# Designing a minibinder against MsrB

The target is bacterial peptide methionine sulfoxide reductase MsrB, an enzyme that repairs oxidized methionine. The site is a surface of strands and loops, approached by a helical binder of 88 residues. All structures and outcomes here are computed predictions, and none comes from an assay.

Target sequence: MARTALRLKLIETLMAKRQADREENIMATVIKTDEEWRAQLTPLQYEVTRKAATERPGTGEYAFRFEPGVYRCVCCGTPLFASDTKFDAGCGWPSYFEPLDPANVREKRDISHGMIRTEVLCNVCDAHLGHVFPDGPKPTGLRYCINSASLSFEPLQPVQG

Starting binder: ESDLEFLRRLYRIALDQQMSPLEMLRQLAVPFARRLARRRYGDDDEDDDDALLDYPQQQYFLRLMVRVWRENGVPEDEIDEARRRMNQ

Folding the sequences together gives this model.
């Protein structure tokens, strides 16, 4: 199957799920107390998404996975990245060259430690996801370096089997 | 004074304070950013928009610190960990 046809099928599947989600759970912004997030998330997921911690390189569930599917925000379920933009950056974290839908992510200037970086957040629930860098591959030149602990993976059924 | 000699000097101070390699990156980025800003804007224009390293400057800074660490026998696994943590 051509890569373009696979991407279109992936997009169609994601758009159908997004429409169903909107019809059942219309939410502009997901807001929960800190205690509610702690009850929902594992300690690592909580520390990464709510306190902007970084998981250790090479330890995340998705660091080395490339099967077809969608990576959703672990906190609110918003689709963030598709497998067809995932690449091996050699850094020990899952990496993507673009988000599935730019409206679902937000970028914020991070000036910690005397350096300028760009933080990436879920635009629905403000979960910390990671950072984006200008050292990625074509077509975008971008590397979204994302914590596995901020994601949950939804596999798609293979086209041929 | 070269950028490498500058960081060698700061490395000795950081070592006396028992900083880990990652702590050195986080602490020495500020004086290194100020040094680069002075070179770019001259000595008059250094007040405080808090000089910061942009991405290319971060990579340059890291290359020099790796050289300093290797000269001083820092274990490669510690160097690798600090490099990965900086680029996340």
């Amino acid at each position: 199957m051509a890569r373009t046809a696979l991407r279109l099928k992936l997009i169609e599947t994601l758009m159908a799920k997004r429409q169903a989600d909107r019809e059942e759970n219309i939410m502009a912004t997901v807001i929960k107390t800190d205690e509610e997030w702690r009850a929902q998330l594992t300690p690592l997921q909580y520390e990464v998404t709510r306190k902007a911690a970084t998981e250790r390189p090479g330890t995340g569930e998705y660091a080395f996975r490339f099967e077809p599917g969608v990576y959703r925000c672990v906190c609110c379920g918003t689709p963030l990245f598709a497998s067809d933009t995932k690449f091996d950056a050699g850094c020990g974290w899952p990496s993507y060259f673009e988000p599935l839908d730019p409206a679902n992510v937000r970028e914020k200037r991070d000036i910690s430690h005397g350096m300028i970086r760009t933080e990436v957040l879920c635009n629905v629930c403000d979960a910390h996801l990671g950072h984006v860098f200008p050292d990625g591959p074509k077509p975008t030149g971008l590397r979204y370096c994302i914590n596995s602990a901020s994601l949950s993976f939804e596999p798609l059924q293979p086209v041929q089997g | 004074e070269s950028d490498l000699e500058f960081l060698r000097r700061l490395y000795r101070i950081a070592l006396d304070q028992q900083m880990s390699p990652l702590e050195m990156l986080r602490q020495l980025a500020v004086p290194f950013a100020r040094r680069l800003a002075r070179r770019r804007y001259g000595d008059d224009d250094e007040d405080d928009d808090d000089a910061l390293l942009d991405y290319p400057q971060q990579q340059y800074f890291l290359r020099l610190m790796v050289r300093v660490w290797r000269e001083n026998g820092v274990p490669e696994d510690e160097i690798d960990e600090a490099r990965r943590r900086m680029n996340q």

Each round changes the reference, the best binder so far, which is initially the starting design. Changes always refer to binder residues.

## The central loop and the C-terminal end

Round 1 tests L53Y. Should it be adopted, the target is predicted to be held far more weakly. In the binder's central loop, L53 forms backbone hydrogen bonds with target G114 and I116. With tyrosine, no reliable bound arrangement emerges, perhaps because the bulky ring disturbs this pairing. The reference keeps leucine.

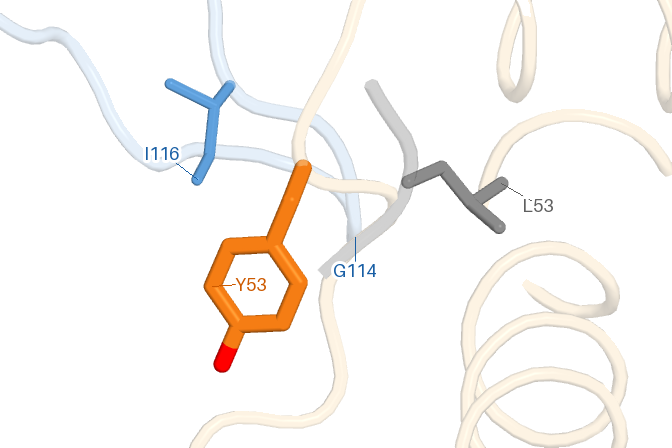
L53Y beside target G114 and I116, with the old side chain gray, the new one orange and target residues blue. Only one of the repeated predictions is pictured each time, with dashes for its possible hydrogen bonds; only those that persist from model to model count as bonds in the text.

In round 2, L52V+R84M is expected to strengthen the complex. Loop residue 52 trades contact with target I111 for M115, retaining G114 and I116. In helix 4, methionine lies against target P57, C91 and W93 as arginine did, but without bringing a charge to this nonpolar patch. Binder A29 also gains contact with target G114, and binder F61 with target M115. Either change could be responsible, and both enter the reference.

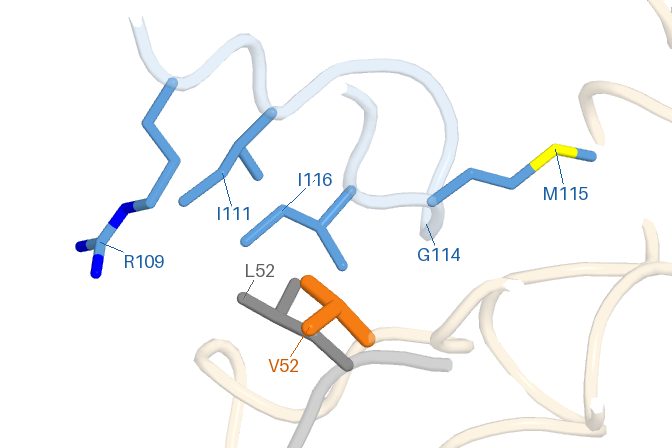
L52V with target I111, G114, M115 and I116.

Round 3 brings R26L+Q88T, which sharply lowers predicted binding. R26 in helix 2 rests on target H113. The terminal Q88 lies against target T54, W93 and C145 and hydrogen-bonds with H131 and C145. The variant has no convincing placement, so the loss cannot be traced to either position. The reference stands.

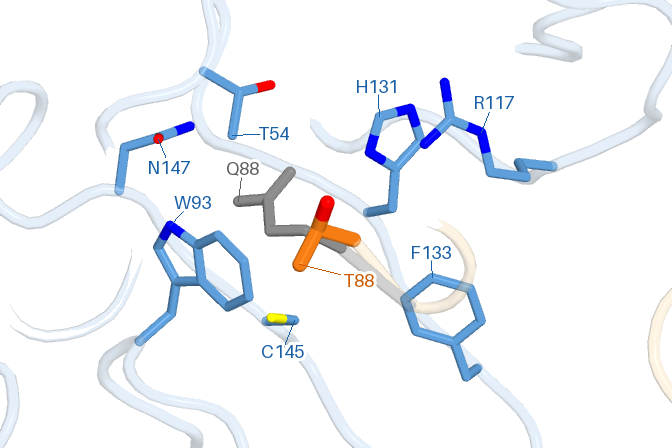
Q88T among target T54, W93, H131 and C145.

In round 4, the model says R85Y strengthens the interface. Arginine at this helix 4 position touches only target P57, whereas tyrosine also reaches T54 and W93. Its flat ring probably covers the patch better, outweighing the loss of binder F61's contact with target M115. Y85 joins the reference.

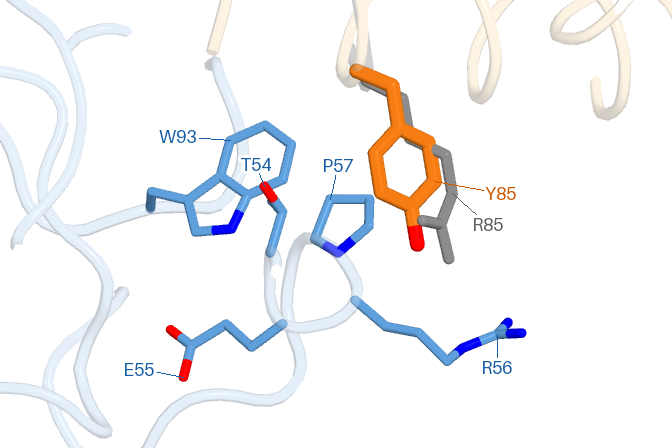
R85Y beside target T54, P57 and W93.

## The helical framework

Should I13E+L28I be adopted in round 5, the target is predicted to be held more tightly. Neither position, in helices 1 and 2 respectively, makes lasting contact with the target before or after. The contacts therefore do not explain the gain, although an effect on the binder's own fold is possible. Both changes are carried forward.

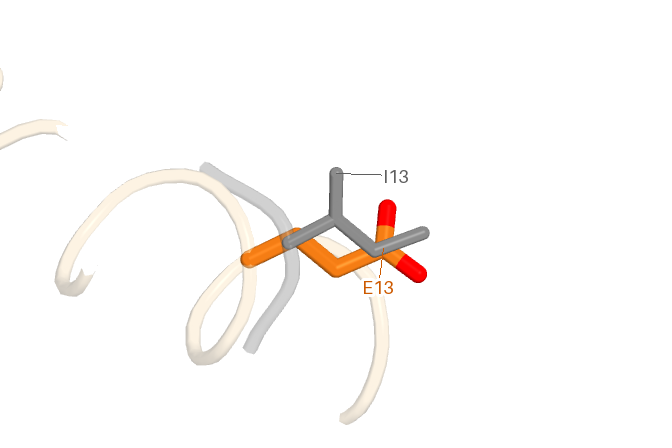
I13E, with no target residue near enough to be drawn.

Round 6 tests A33Y+E81R, which is expected to weaken the complex greatly. In helix 2, A33 only grazes target G114, while tyrosine settles against G114 and M115; binder V52 also reaches target I111. In helix 4, however, E81's salt bridge with target R56 gives way to neighboring positive charges. Repulsion plausibly outweighs the added packing, though the changes are not tested separately. Neither is kept.

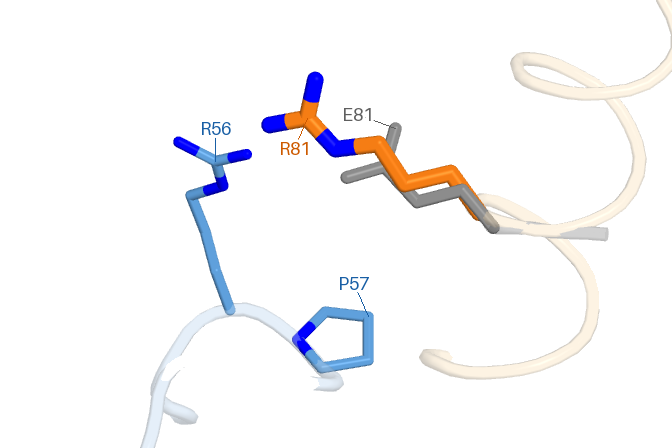
E81R near target R56 and P57.

## Around target W93 and P57

In round 7, Y85S+Q88L lowers predicted binding steeply. Serine removes the ring that covers target T54, P57 and W93, while leucine replaces the terminal polar side chain with a branched hydrocarbon. No dependable bound structure results. Lost aromatic packing is a likely contributor, but leucine may also fit poorly. The reference stands.

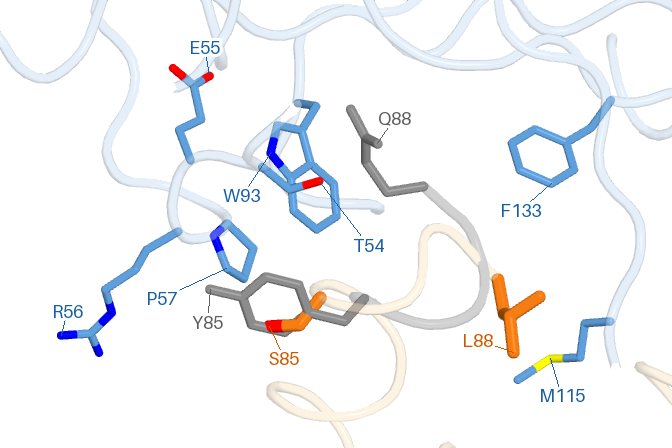
Q88L+Y85S laid onto the earlier design's pose, near target T54, P57 and W93.

For round 8, the model says M84R+Y85W weakens the interface severely. Both positions lose contact with target W93. R84 retains target P57 and C91, while W85 lies against T54, R56 and P57. Binder Q88 gains a hydrogen bond to target H131 but loses its backbone bond to R117. Since R84 does reach W93 in the starting design, the trouble may lie in the larger ring or in the combination. Neither change is kept.

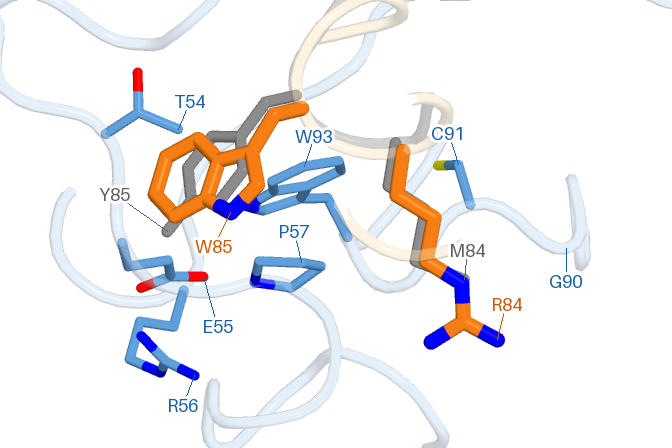
Y85W+M84R with target T54, R56, P57, C91 and W93.

## The flanking contacts

Round 9 tests Y55L+E81F. Should it be adopted, the target is predicted to be held much more weakly. Y55 in helix 3 lies against target F133, P134 and D135 and hydrogen-bonds to D135; leucine keeps only F133 and P134. F81 touches target R56 and P57 but cannot form a salt bridge. Nonpolar contact seems a poor substitute for these polar interactions, although their separate worth is unknown. The reference stands.

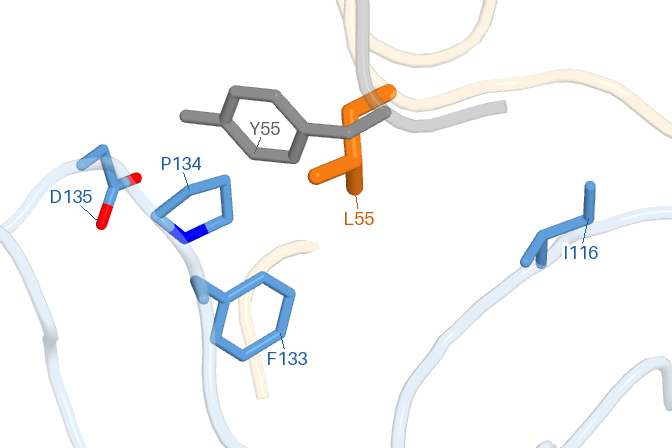
Y55L beside target F133, P134 and D135.

In round 10, L53K+E81I is expected to weaken the complex drastically. Besides its backbone pairing, L53 in this reference rests on target M115, a nonpolar neighbor ill suited to lysine's charge. Isoleucine removes the acid that pairs with target R56. The variant finds no trustworthy placement, either change could be the cause, and both are dropped.

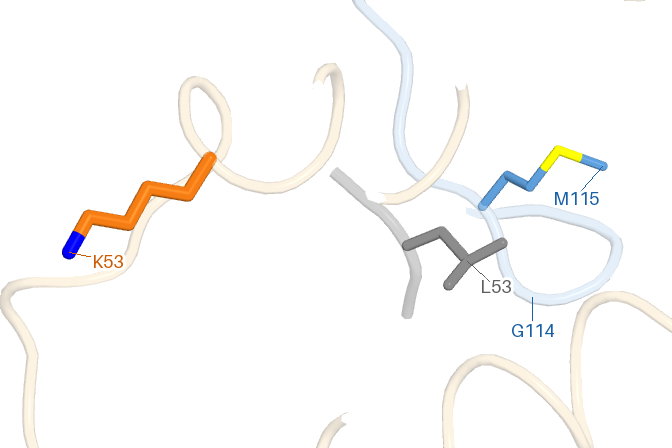
L53K laid onto the earlier design's pose, beside target G114 and M115.

Round 11 brings M84Y+M86Q, which lowers predicted binding. Y84 still meets target P57, C91 and W93, Q86 in helix 4 still meets target M115, and binder F61 regains contact with M115. The contacts give no clear explanation, though flexible, nonpolar methionine may fit one or both surfaces better. The reference keeps both methionines.

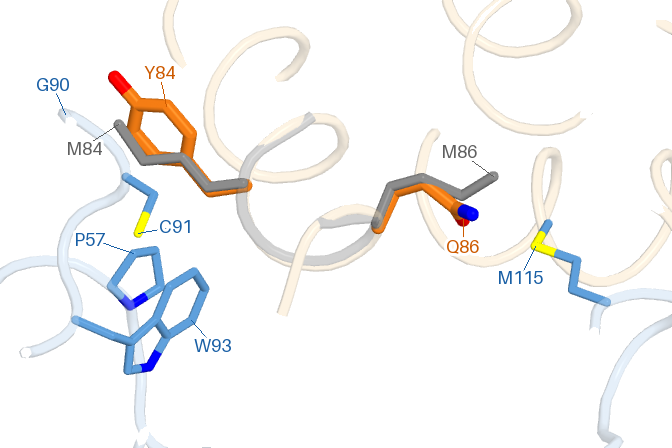
M84Y+M86Q with target P57, C91, W93 and M115.

## Helices 1 and 2 and the central loop

In round 12, the model says Q17E leaves the interface essentially intact. Neither glutamine nor glutamate at this helix 1 position holds a contact with the target, which probably explains why the added charge matters little. The reference keeps Q17.

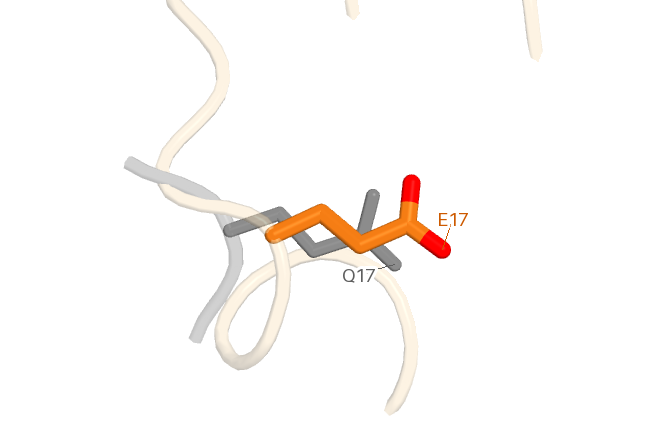
Q17E, with no target residue within drawing range.

Should R26T+A51R be adopted in round 13, the target is predicted to be held far more weakly. T26 still touches target H113. In the loop, A51 brushes target G114, whereas R51 finds no stable partner. Binder Q88 gains a hydrogen bond to target H131. These small shifts hardly explain so large a loss, and neither change is kept.

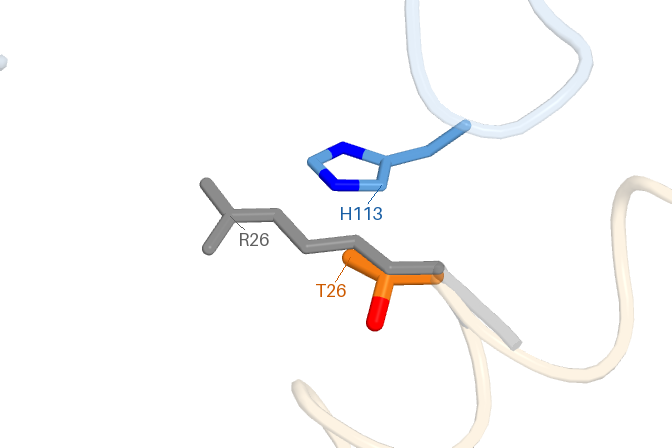
R26T beside target H113.

Round 14 tests D54E, which is expected to leave the complex about unchanged. Both acids only skim target I116 from the binder's loop, so lengthening the side chain preserves the charge and adds no useful contact. The reference keeps D54.

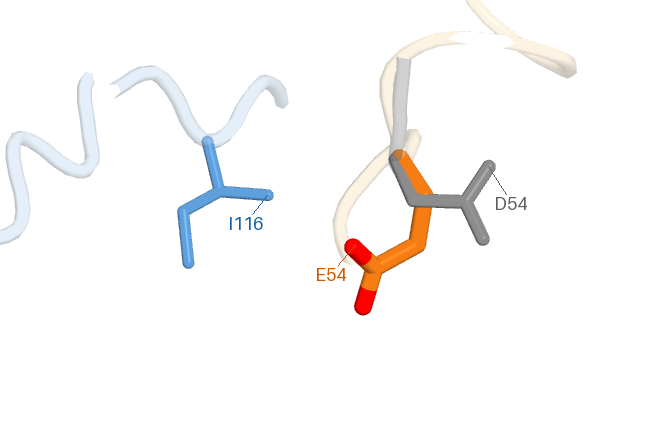
D54E near target I116.

In round 15, R26E+A29I greatly lowers predicted binding. E26 loses hold of target H113, and the larger residue at 29 touches target G114 in place of M115. At the binder's far end, Y85 gains target R56, while Q88 loses its hydrogen bond to the backbone of target C145. Charge reversal or crowding at helix 2 may shift the whole binder. The reference stands.

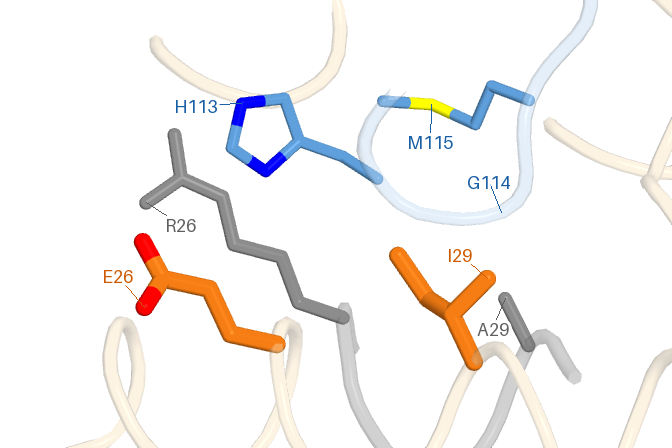
A29I+R26E with target H113, G114 and M115.

## The terminal residue

For round 16, the model says Q88A leaves the interface about as strong as before. Alanine gives up target T54 and C145, including the hydrogen bond to C145, but retains contact with W93 and backbone hydrogen bonds to R117 and H131. This suggests that the backbone does much of the work here. Threonine and leucine, each tested alongside another change, may have fitted poorly or suffered from their partners. The reference keeps Q88.

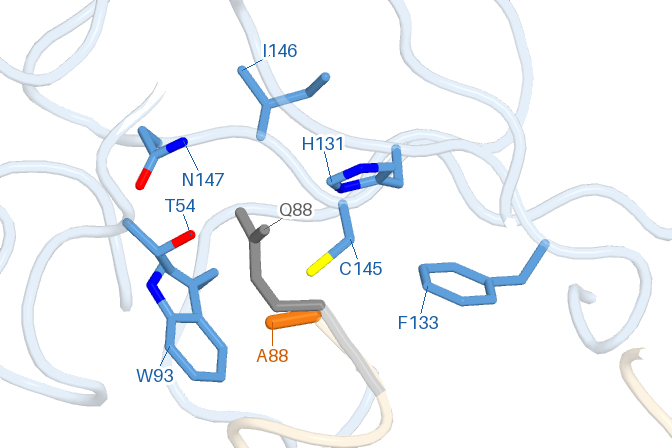
Q88A among target T54, W93, H131 and C145.

## What the target favors

The best design carries I13E+L28I+L52V+R84M+R85Y. It is predicted to bind far better than the starting design, with a confidently modelled interface.

Final binder: ESDLEFLRRLYREALDQQMSPLEMLRQIAVPFARRLARRRYGDDDEDDDDAVLDYPQQQYFLRLMVRVWRENGVPEDEIDEARMYMNQ

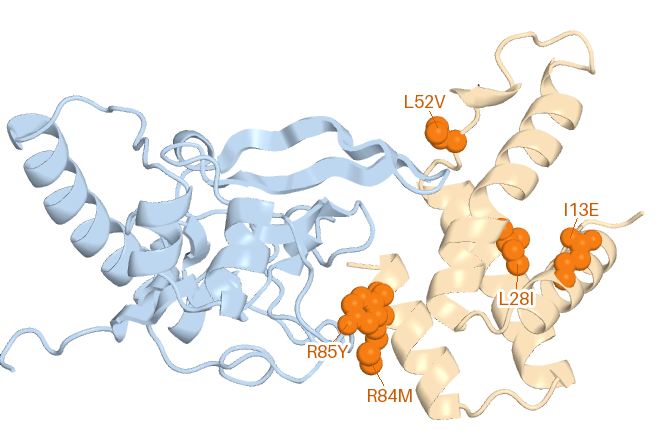
The final complex, with the target pale blue, the binder pale orange and side chains that differ from the start as orange spheres.

The predictions favor uncharged packing around target P57 and W93, supplied by binder M84 and Y85, with tyrosine the best-supported choice at 85. Along target G114 to I116, they favor aliphatic V52 and L53, with backbone pairing from L53 and a hydrogen bond from Q58. Binder A29 and M86 add nonpolar contact with target M115.

Favored polar partners are an acid at binder 81 for target R56 and tyrosine at 55 for target D135, along with arginine at 26 against target H113. The evidence for these comes from paired changes. The backbone of binder residues 87 and 88 engages target R143, R117 and H131, and position 88 accepts glutamine or alanine.

The predictions argue against tyrosine at 53 and, less directly, against lysine there, replacing R26 or E81, and serine or tryptophan at 85. Added contacts alone are a poor guide when they come at the cost of a salt bridge or hydrogen bond.